# Side-chain replacements in a helical minibinder against a response regulator domain

The starting design was a 76-residue minibinder of three helices, modelled against a response regulator domain-containing protein from Methanobacteriaceae. At the outset it could not be placed on the target with any certainty.

Target sequence: MKNTILIVEDESITALDLKFTLEELGYDVVGIADNGKDAINLAAELSPDLTIMDIHLKGEMTGIDASKRLSELNLPCIFLTAYSDDNTFNEVLESSSYGFITKPFNKRTIGLNVDFAIKRSKVDAEKLNMAQGFVKGK

Starting binder sequence: SDKVYEKIAEKFDELIERAEKAGYDKAADYLEAFKEFMKEKYEDEGGFDEEELEDYLDQAEEALDIMEKIARKREQ

Computed backbone of the complex, before any changes:
Amino acid sequence: MKNTILIVEDESITALDLKFTLEELGYDVVGIADNGKDAINLAAELSPDLTIMDIHLKGEMTGIDASKRLSELNLPCIFLTAYSDDNTFNEVLESSSYGFITKPFNKRTIGLNVDFAIKRSKVDAEKLNMAQGFVKGK
Amino acid sequence: SDKVYEKIAEKFDELIERAEKAGYDKAADYLEAFKEFMKEKYEDEGGFDEEELEDYLDQAEEALDIMEKIARKREQ
Repeated sequence: MKNTILIVEDESITALDLKFTLEELGYDVVGIADNGKDAINLAAELSPDLTIMDIHLKGEMTGIDASKRLSELNLPCIFLTAYSDDNTFNEVLESSSYGFITKPFNKRTIGLNVDFAIKRSKVDAEKLNMAQGFVKGK
Repeated sequence: SDKVYEKIAEKFDELIERAEKAGYDKAADYLEAFKEFMKEKYEDEGGFDEEELEDYLDQAEEALDIMEKIARKREQ
């Protein structure tokens, strides 16, 4: 069963390039969003194994804002970043992401970062489920 | 081989030390987790793609260079 990926990127060519690269690596791209609001809605609907989120999205909701909402849903995220704004990179350090991919990207760096992020997030999800199993209710 | 793994592990240790000295504890924790991931992958699969790891190390080093630059600006 292939691991599922949601792409959040407002540049169509970049999104398609990333999609084709991920499919070559054996992942299932289940959706592409071009803004933070749609990203949150699609992620909640599709429960992807990983969301790859561009930090710089059009509109008022940044990729970092969207990632905080995804974290509340226990939906893991990594960032696409170009390092064009030093202050934005500080916000990456403070996020709950499972890493980042710098632009321009290539197949090898995408593969390694995505593989690591999915495996680490599944370990963390197992630990969280065990902890929540000790909470009374239901 | 073990020698290639040891060379790469040494590079991770250098990056981890830089992150710790710069006060980026989350970055250091991330690099430690990634180093352990690579160790498990090496043990389970009997090796790893050296070019893949070199590309990642280059990315991690660039990220740390940027983080250190940002840290200096924030302290000014």

All structures and changes in binding described here were computed, and none was measured. In each round, a script made replacements in the incumbent, the best design up to that point, and the variant was compared with it.

## The Phe116 and Asn90 surfaces

Round 1 introduced Phe34Tyr in binder helix 2, where the unsettled starting model offered no contacts to assign. Carrying this replacement, the binder formed a predicted interaction with the target that roughly matched the incumbent's. The added hydroxyl left the placement just as uncertain, and the starting design was retained.

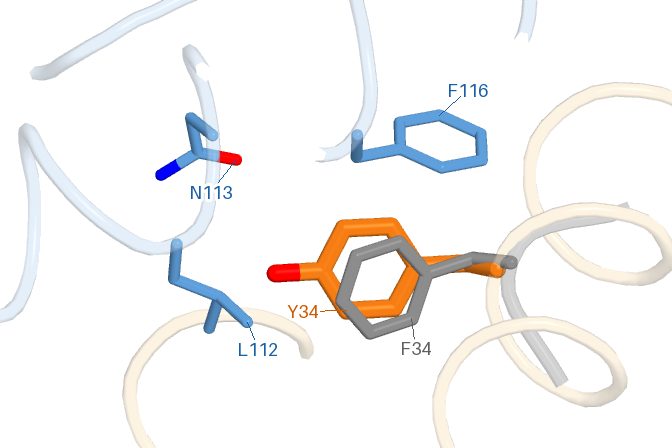
Phe34Tyr near target Leu112, Asn113 and Phe116, with the old side chain in gray, the new one in orange and target residues in blue. Here and below, any dashes link polar atoms that lie close in one sampled model; a bond that most other predictions lack is treated as absent in the text.

Round 2 tested Ile70Ala in helix 3, again at a residue with no assignable partners. The variant was predicted to bind better and became the incumbent. The binder now had a defined position on the target, although Ala70 made no consistent contact itself. Removing the branched side chain may have let helix 3 approach the target more closely.

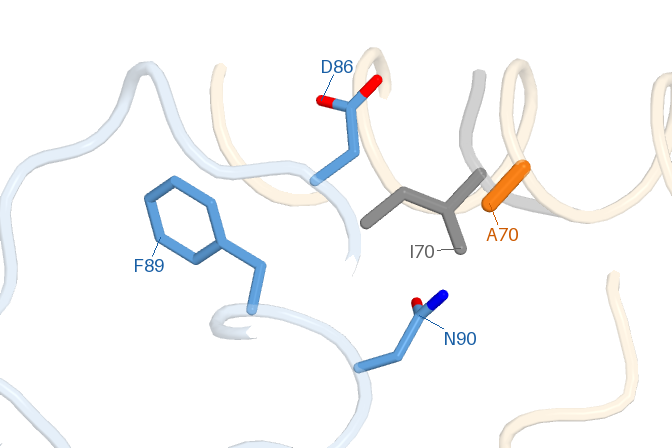
Ile70Ala near target Asp86, Phe89 and Asn90.

In round 3, Phe37Trp changed a helix 2 residue that lay against target Asp115, Phe116 and Lys119. The replacement hurt predicted binding and was discarded. The complex lost its defined arrangement, suggesting that the larger indole ring fitted poorly against this target helix.

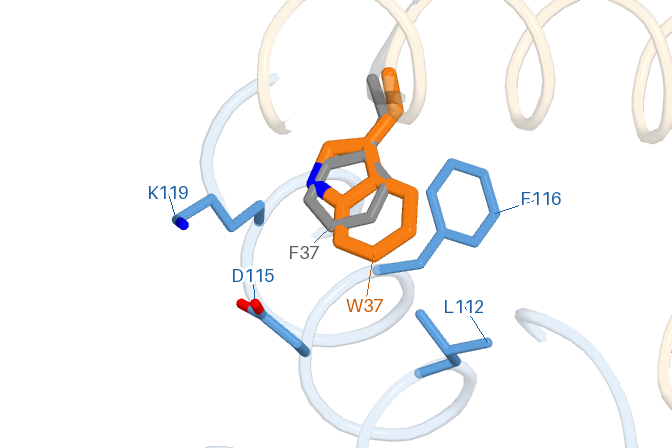
Phe37Trp beside target Leu112, Asp115, Phe116 and Lys119.

Round 4 combined Phe34Leu/Phe37Trp. Binder Phe34 had touched target Leu112 and Phe116, next to the patch covered by Phe37. With both replacements, the modelled interaction was weaker than the incumbent's, and the pair was dropped. Placement was again unreliable. Since Trp37 alone had done the same, little could be concluded about Leu34.

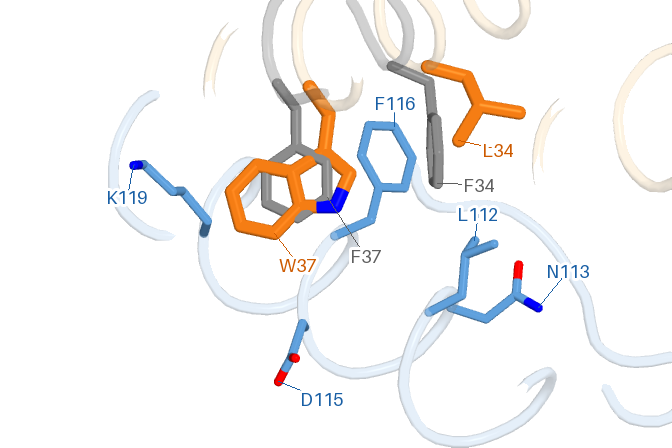
Phe34Leu/Phe37Trp opposite target Leu112, Asn113, Asp115, Phe116 and Lys119.

## The Phe100 strand and its surroundings

Round 5 made Ala63Tyr in helix 3, where the alanine met Phe100 on a target strand. This variant was kept, as it was predicted to bind better. Tyr63 also contacted Phe100, and the binder shifted: its Ile66 reached the same ring, while its Gln59 and Glu62 formed hydrogen bonds to target Asn113 and Thr102, respectively. Binder Met38 left target Leu112, and binder Glu52 left Arg108 and Leu112. An aromatic side chain probably covered Phe100 more fully than a methyl group could.

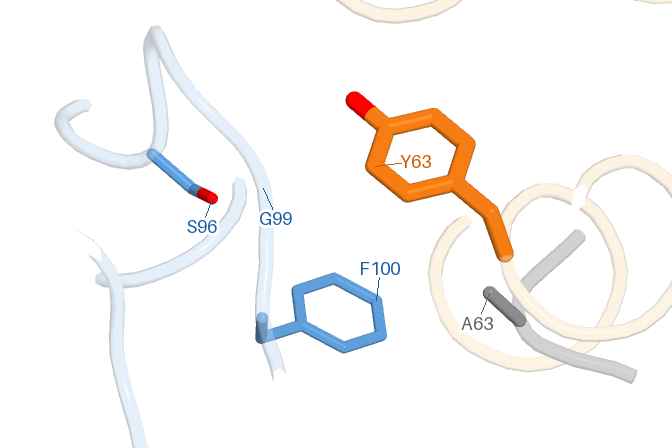
Ala63Tyr near target Ser96, Gly99 and Phe100, with the old binder superimposed on the new pose.

Round 6 paired Asp44Glu/Gln59Leu. Asp44, in helix 2, had no persistent partner, whereas Gln59, in helix 3, touched target Leu112 and hydrogen-bonded to Asn113. Together they helped predicted binding and were carried forward. Glu44 remained out of steady contact, and Leu59 gave up the hydrogen bond to rest against target Thr109 and Leu112. Binder Tyr24, in a loop, also gained contact with target Asn90 and Leu93, including a hydrogen bond to Asn90. Leucine plausibly suited its largely nonpolar neighbours, but neither replacement was tested alone.

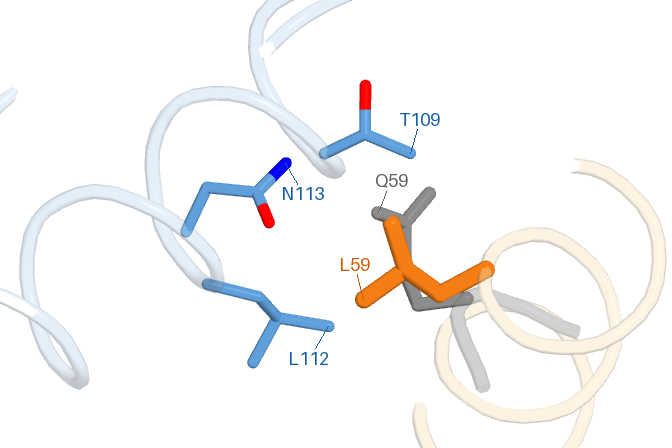
Gln59Leu beside target Thr109, Leu112 and Asn113.

Round 7 examined Phe37Asn/Glu62Arg, altering the binder ring against target Asp115, Phe116 and Lys119 and the carboxylate bonded to Thr102. The computed interaction was about as strong as that of the incumbent, which stayed in place. Asn37 touched only Phe116, while Arg62 preserved the hydrogen bond and also reached target Tyr83. Binder Lys26 and Asp65 gained hydrogen bonds to the target's Ser95 backbone and Tyr83, respectively, but Tyr24 disengaged. Gains and losses may have cancelled.

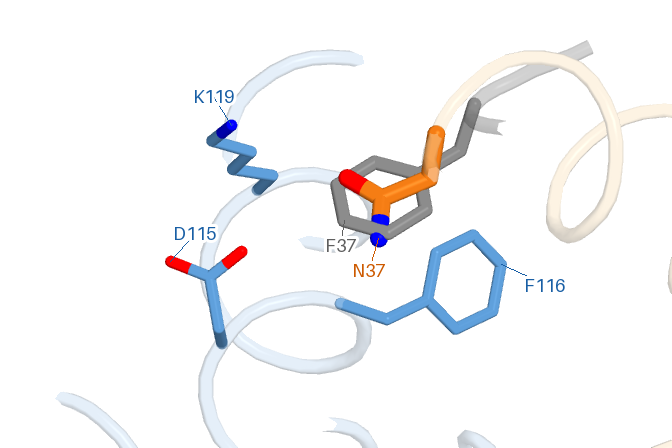
Phe37Asn beside target Asp115, Phe116 and Lys119.

## The Ser97 loop and binder helices 1 and 2

In round 8, Tyr30Asn replaced a helix 2 ring that rested on Gly99 in a target loop. The variant was rejected, with far worse predicted binding. No reliable arrangement of the complex remained, so in this background the tyrosine apparently helped to seat the binder.

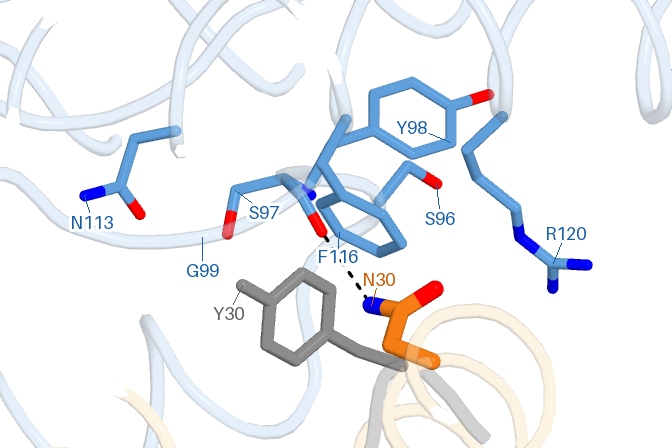
Tyr30Asn near target Ser96 to Gly99, Asn113, Phe116 and Arg120.

Round 9 evaluated Tyr5Lys at a helix 1 position with no regular target contact. It hurt predicted binding and was not retained. Lys5 likewise stayed clear of the target, yet binder Phe34, Phe37 and Met38 gained contact with target Leu112, while binder Ile66 left Leu93 and Arg74 lost its hydrogen bond to Asn90. An effect on the packing of the binder's own helices was possible, but the contacts did not establish a cause.

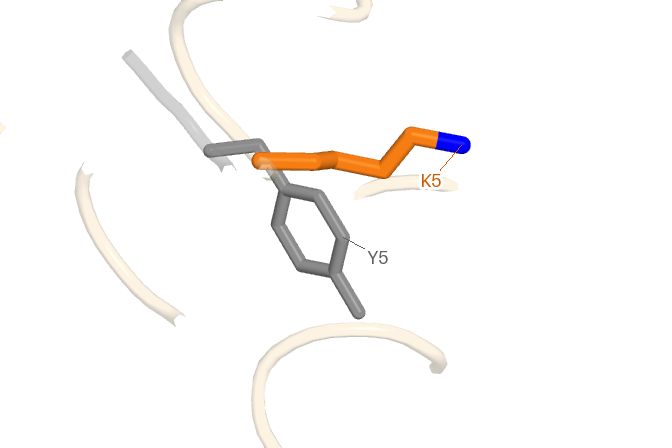
Tyr5Lys, with no target residue near enough to be drawn.

Round 10 combined Tyr30Asn/Phe34Arg, replacing the helix 2 rings that met target Gly99 and Phe116, respectively. Carrying both, the binder was predicted to interact more strongly than the incumbent, and it took that design's place. Asn30 hydrogen-bonded to the backbone of target Ser97, and Arg34 bonded to Asn113 while still lying against Phe116. Binder Glu51 gained a salt bridge with target Arg108, and Ile66 lost touch with target Tyr83. Given round 8, the value of Asn30 depended on its neighbour at position 34, perhaps because exchanging Phe34 let the short amide reach the loop. Arg34 was not tested alone.

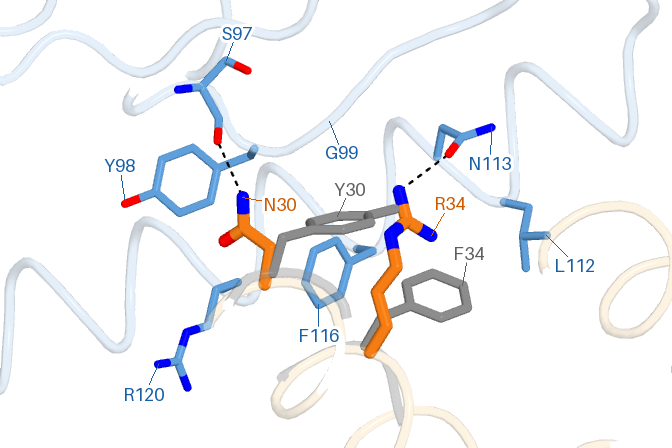
Tyr30Asn/Phe34Arg facing target Ser97, Tyr98, Gly99, Asn113 and Phe116.

## The central interface and its flanks

Round 11 introduced Ala33Leu in helix 2, where the methyl group met target Phe116 and Arg120. The variant was dropped because its predicted binding was much worse. Leu33 kept the same partners, but binder Tyr24 lost its hold on target Asn90, Leu93 and Glu94. New contacts from helix 3 to target Gly99, Thr102 and Thr109 did not compensate. The bulkier residue probably acted as a wedge at a closely fitted site.

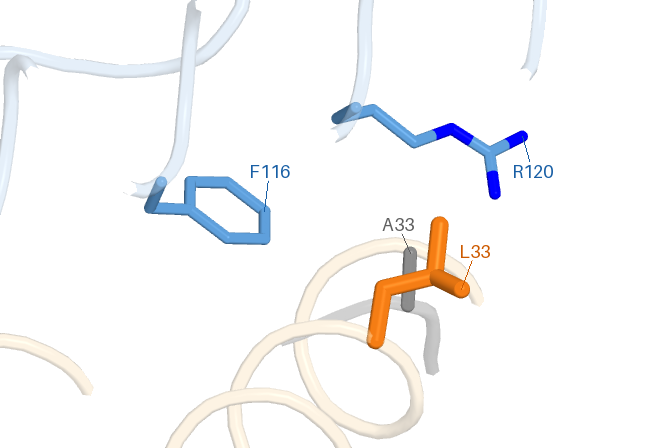
Ala33Leu against target Phe116 and Arg120.

Round 12 assessed Tyr63Val, at the binder's aromatic contact with target Phe100. This hurt predicted binding, and tyrosine was retained. Val63 still touched Phe100, but binder Asn30 lost its bond to the target Ser97 backbone. Both alanine and valine had now fared worse than tyrosine, consistent with a preference for a broad ring here.

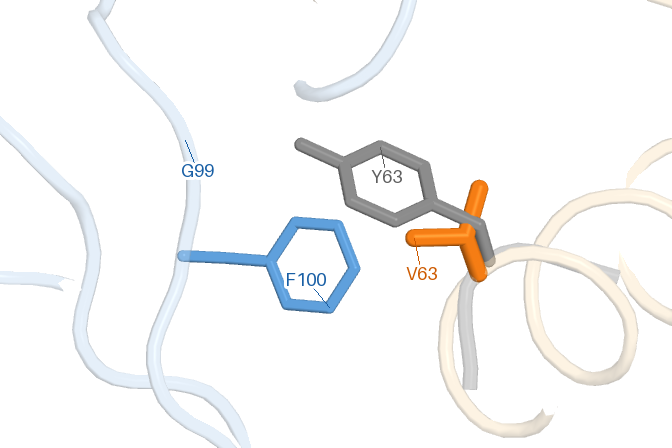
Tyr63Val beside target Gly99 and Phe100.

Round 13 tested Ala33Leu/Lys73Ser. Ala33 adjoined target Phe116 and Arg120, while Lys73, in helix 3, touched Asp86 and hydrogen-bonded to Asn87. The resulting interaction was predicted to be far weaker than the incumbent's, and the pair was discarded. Leu33 kept its neighbours, Ser73 only grazed target Asn90, and Tyr24 again disengaged. Serine seemed too short to replace the lysine's contacts, but Leu33 alone had caused a large decline, leaving the effect of Ser73 unresolved.

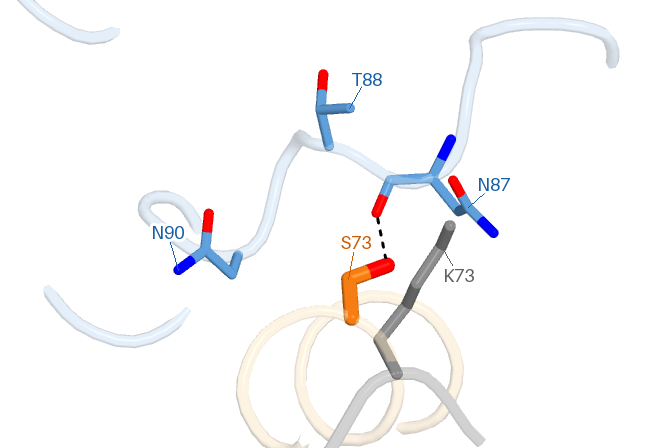
Lys73Ser near target Asn87, Thr88 and Asn90, with the old binder superimposed on the new pose.

In round 14, Lys26Met changed a helix 2 residue lying along target Ser95 and Ser96. The variant was predicted to bind worse and was set aside. Met26 made only marginal contact with target Leu93 and Ser95, and the Tyr24 contacts were lost as helix 3 gained others. Lysine, with its charged tip, may have been better suited to this polar loop than a nonpolar chain of similar length.

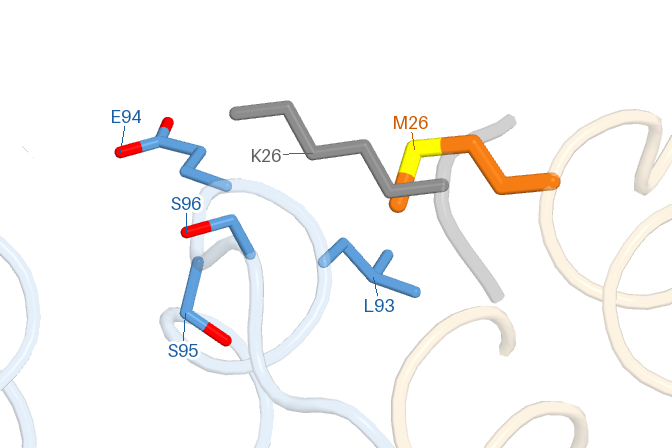
Lys26Met near target Leu93, Glu94, Ser95 and Ser96.

## The Asn113 and Glu94 helices

Round 15 evaluated Arg34Met, replacing the binder residue that bonded to target Asn113 and lay against Phe116. The replacement greatly hurt predicted binding and was rejected. Met34 retained only the Phe116 contact. Binder Asn30 gained a bond to the target Tyr98 backbone, while Tyr24 lost its links to Asn90 and Glu94, and Lys26 left Ser95. These changes suggested that the fit had been disturbed well beyond position 34.

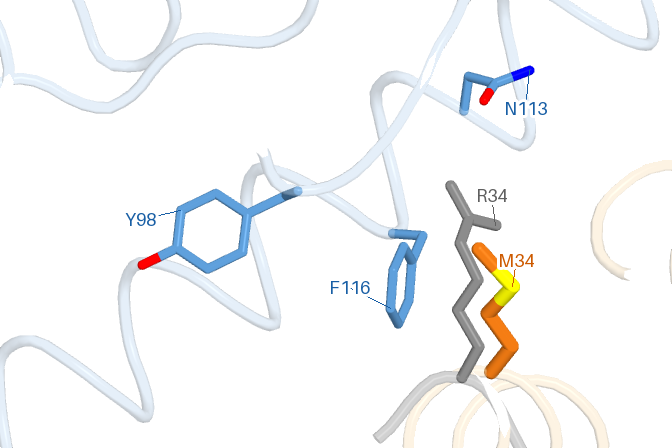
Arg34Met beside target Tyr98, Asn113 and Phe116.

Round 16 made Arg34Leu, starting from the same arginine contacts with target Asn113 and Phe116. Carrying leucine, the binder formed a stronger predicted interaction and became the incumbent. Leu34 touched Phe116 without a hydrogen bond, and the only loss elsewhere was between binder Leu59 and target Leu112. The Asn113 bond was thus dispensable, and its loss alone could not explain the methionine result. Leucine's compact, branched shape may have fitted better, although the direct contacts did not distinguish the two.

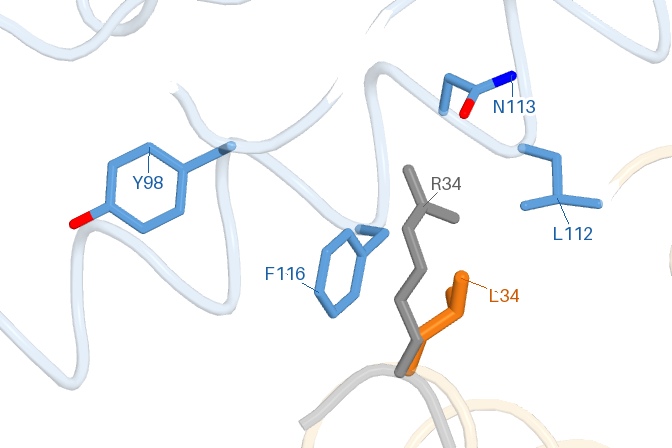
Arg34Leu beside target Tyr98, Leu112, Asn113 and Phe116.

Round 17 tested Tyr24Leu in the binder loop, where tyrosine covered target Asn90, Leu93 and Glu94 and hydrogen-bonded to Asn90. The variant was predicted to bind far worse and was dropped. Leu24 merely brushed Leu93. Binder Asn30 exchanged the target Ser97 backbone for Arg120, and binder Lys41 lost its salt bridge with Asp115, although Glu40 gained one with target Lys119. Leucine lacked both the ring and the hydroxyl, which together had probably secured this edge of the interface.

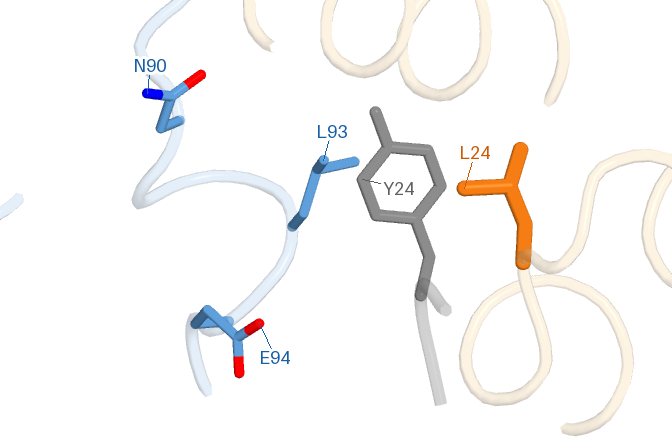
Tyr24Leu near target Asn90, Leu93 and Glu94.

## The complex and the target's preferences

The best design came from round 16 and differed from the start by Tyr30Asn/Phe34Leu/Asp44Glu/Gln59Leu/Ala63Tyr/Ile70Ala. Its predicted binding was far better than that of the starting design, and its interface was modelled with confidence.

Final binder sequence: SDKVYEKIAEKFDELIERAEKAGYDKAADNLEALKEFMKEKYEEEGGFDEEELEDYLDLAEEYLDIMEKAARKREQ

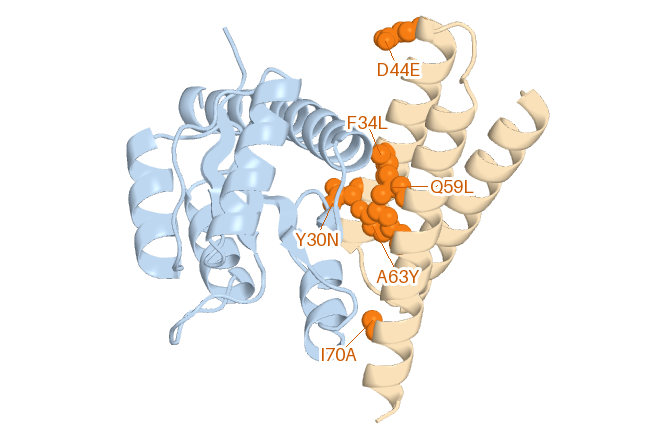
The final complex, with the target in pale blue, the binder in pale orange and side chains that differ from the start as orange spheres.

The predictions favored a closely fitted nonpolar centre. Target Phe116 was covered by binder Ala33, Leu34 and Phe37, with a small residue preferred at position 33 and leucine over arginine or methionine at 34. Target Phe100 was best served by an aromatic residue at binder position 63, flanked by Ile66, which also reached target Phe89 and Leu93. Alanine was preferred to isoleucine at position 70, opposite target Asn90.

At the rim, the predictions favored tyrosine at binder position 24, against target Asn90, Leu93 and Glu94, and lysine at 26, beside Ser95. Asn30 suited the target Ser97 backbone when accompanied by arginine or leucine at 34. Salt bridges joined binder Glu51 and Asp55 to target Arg108, Lys41 to Asp115, and Arg74 to Glu94, although none was tested directly.

The models disfavored extra bulk at binder positions 33 and 37, nonpolar replacements at 24 and 26, valine at 63, methionine at 34, Asn30 alongside Phe34, and lysine at position 5, away from the interface. Many weaker variants gained new contacts, so the predictions favored preserving the fit across the whole site over adding any single interaction.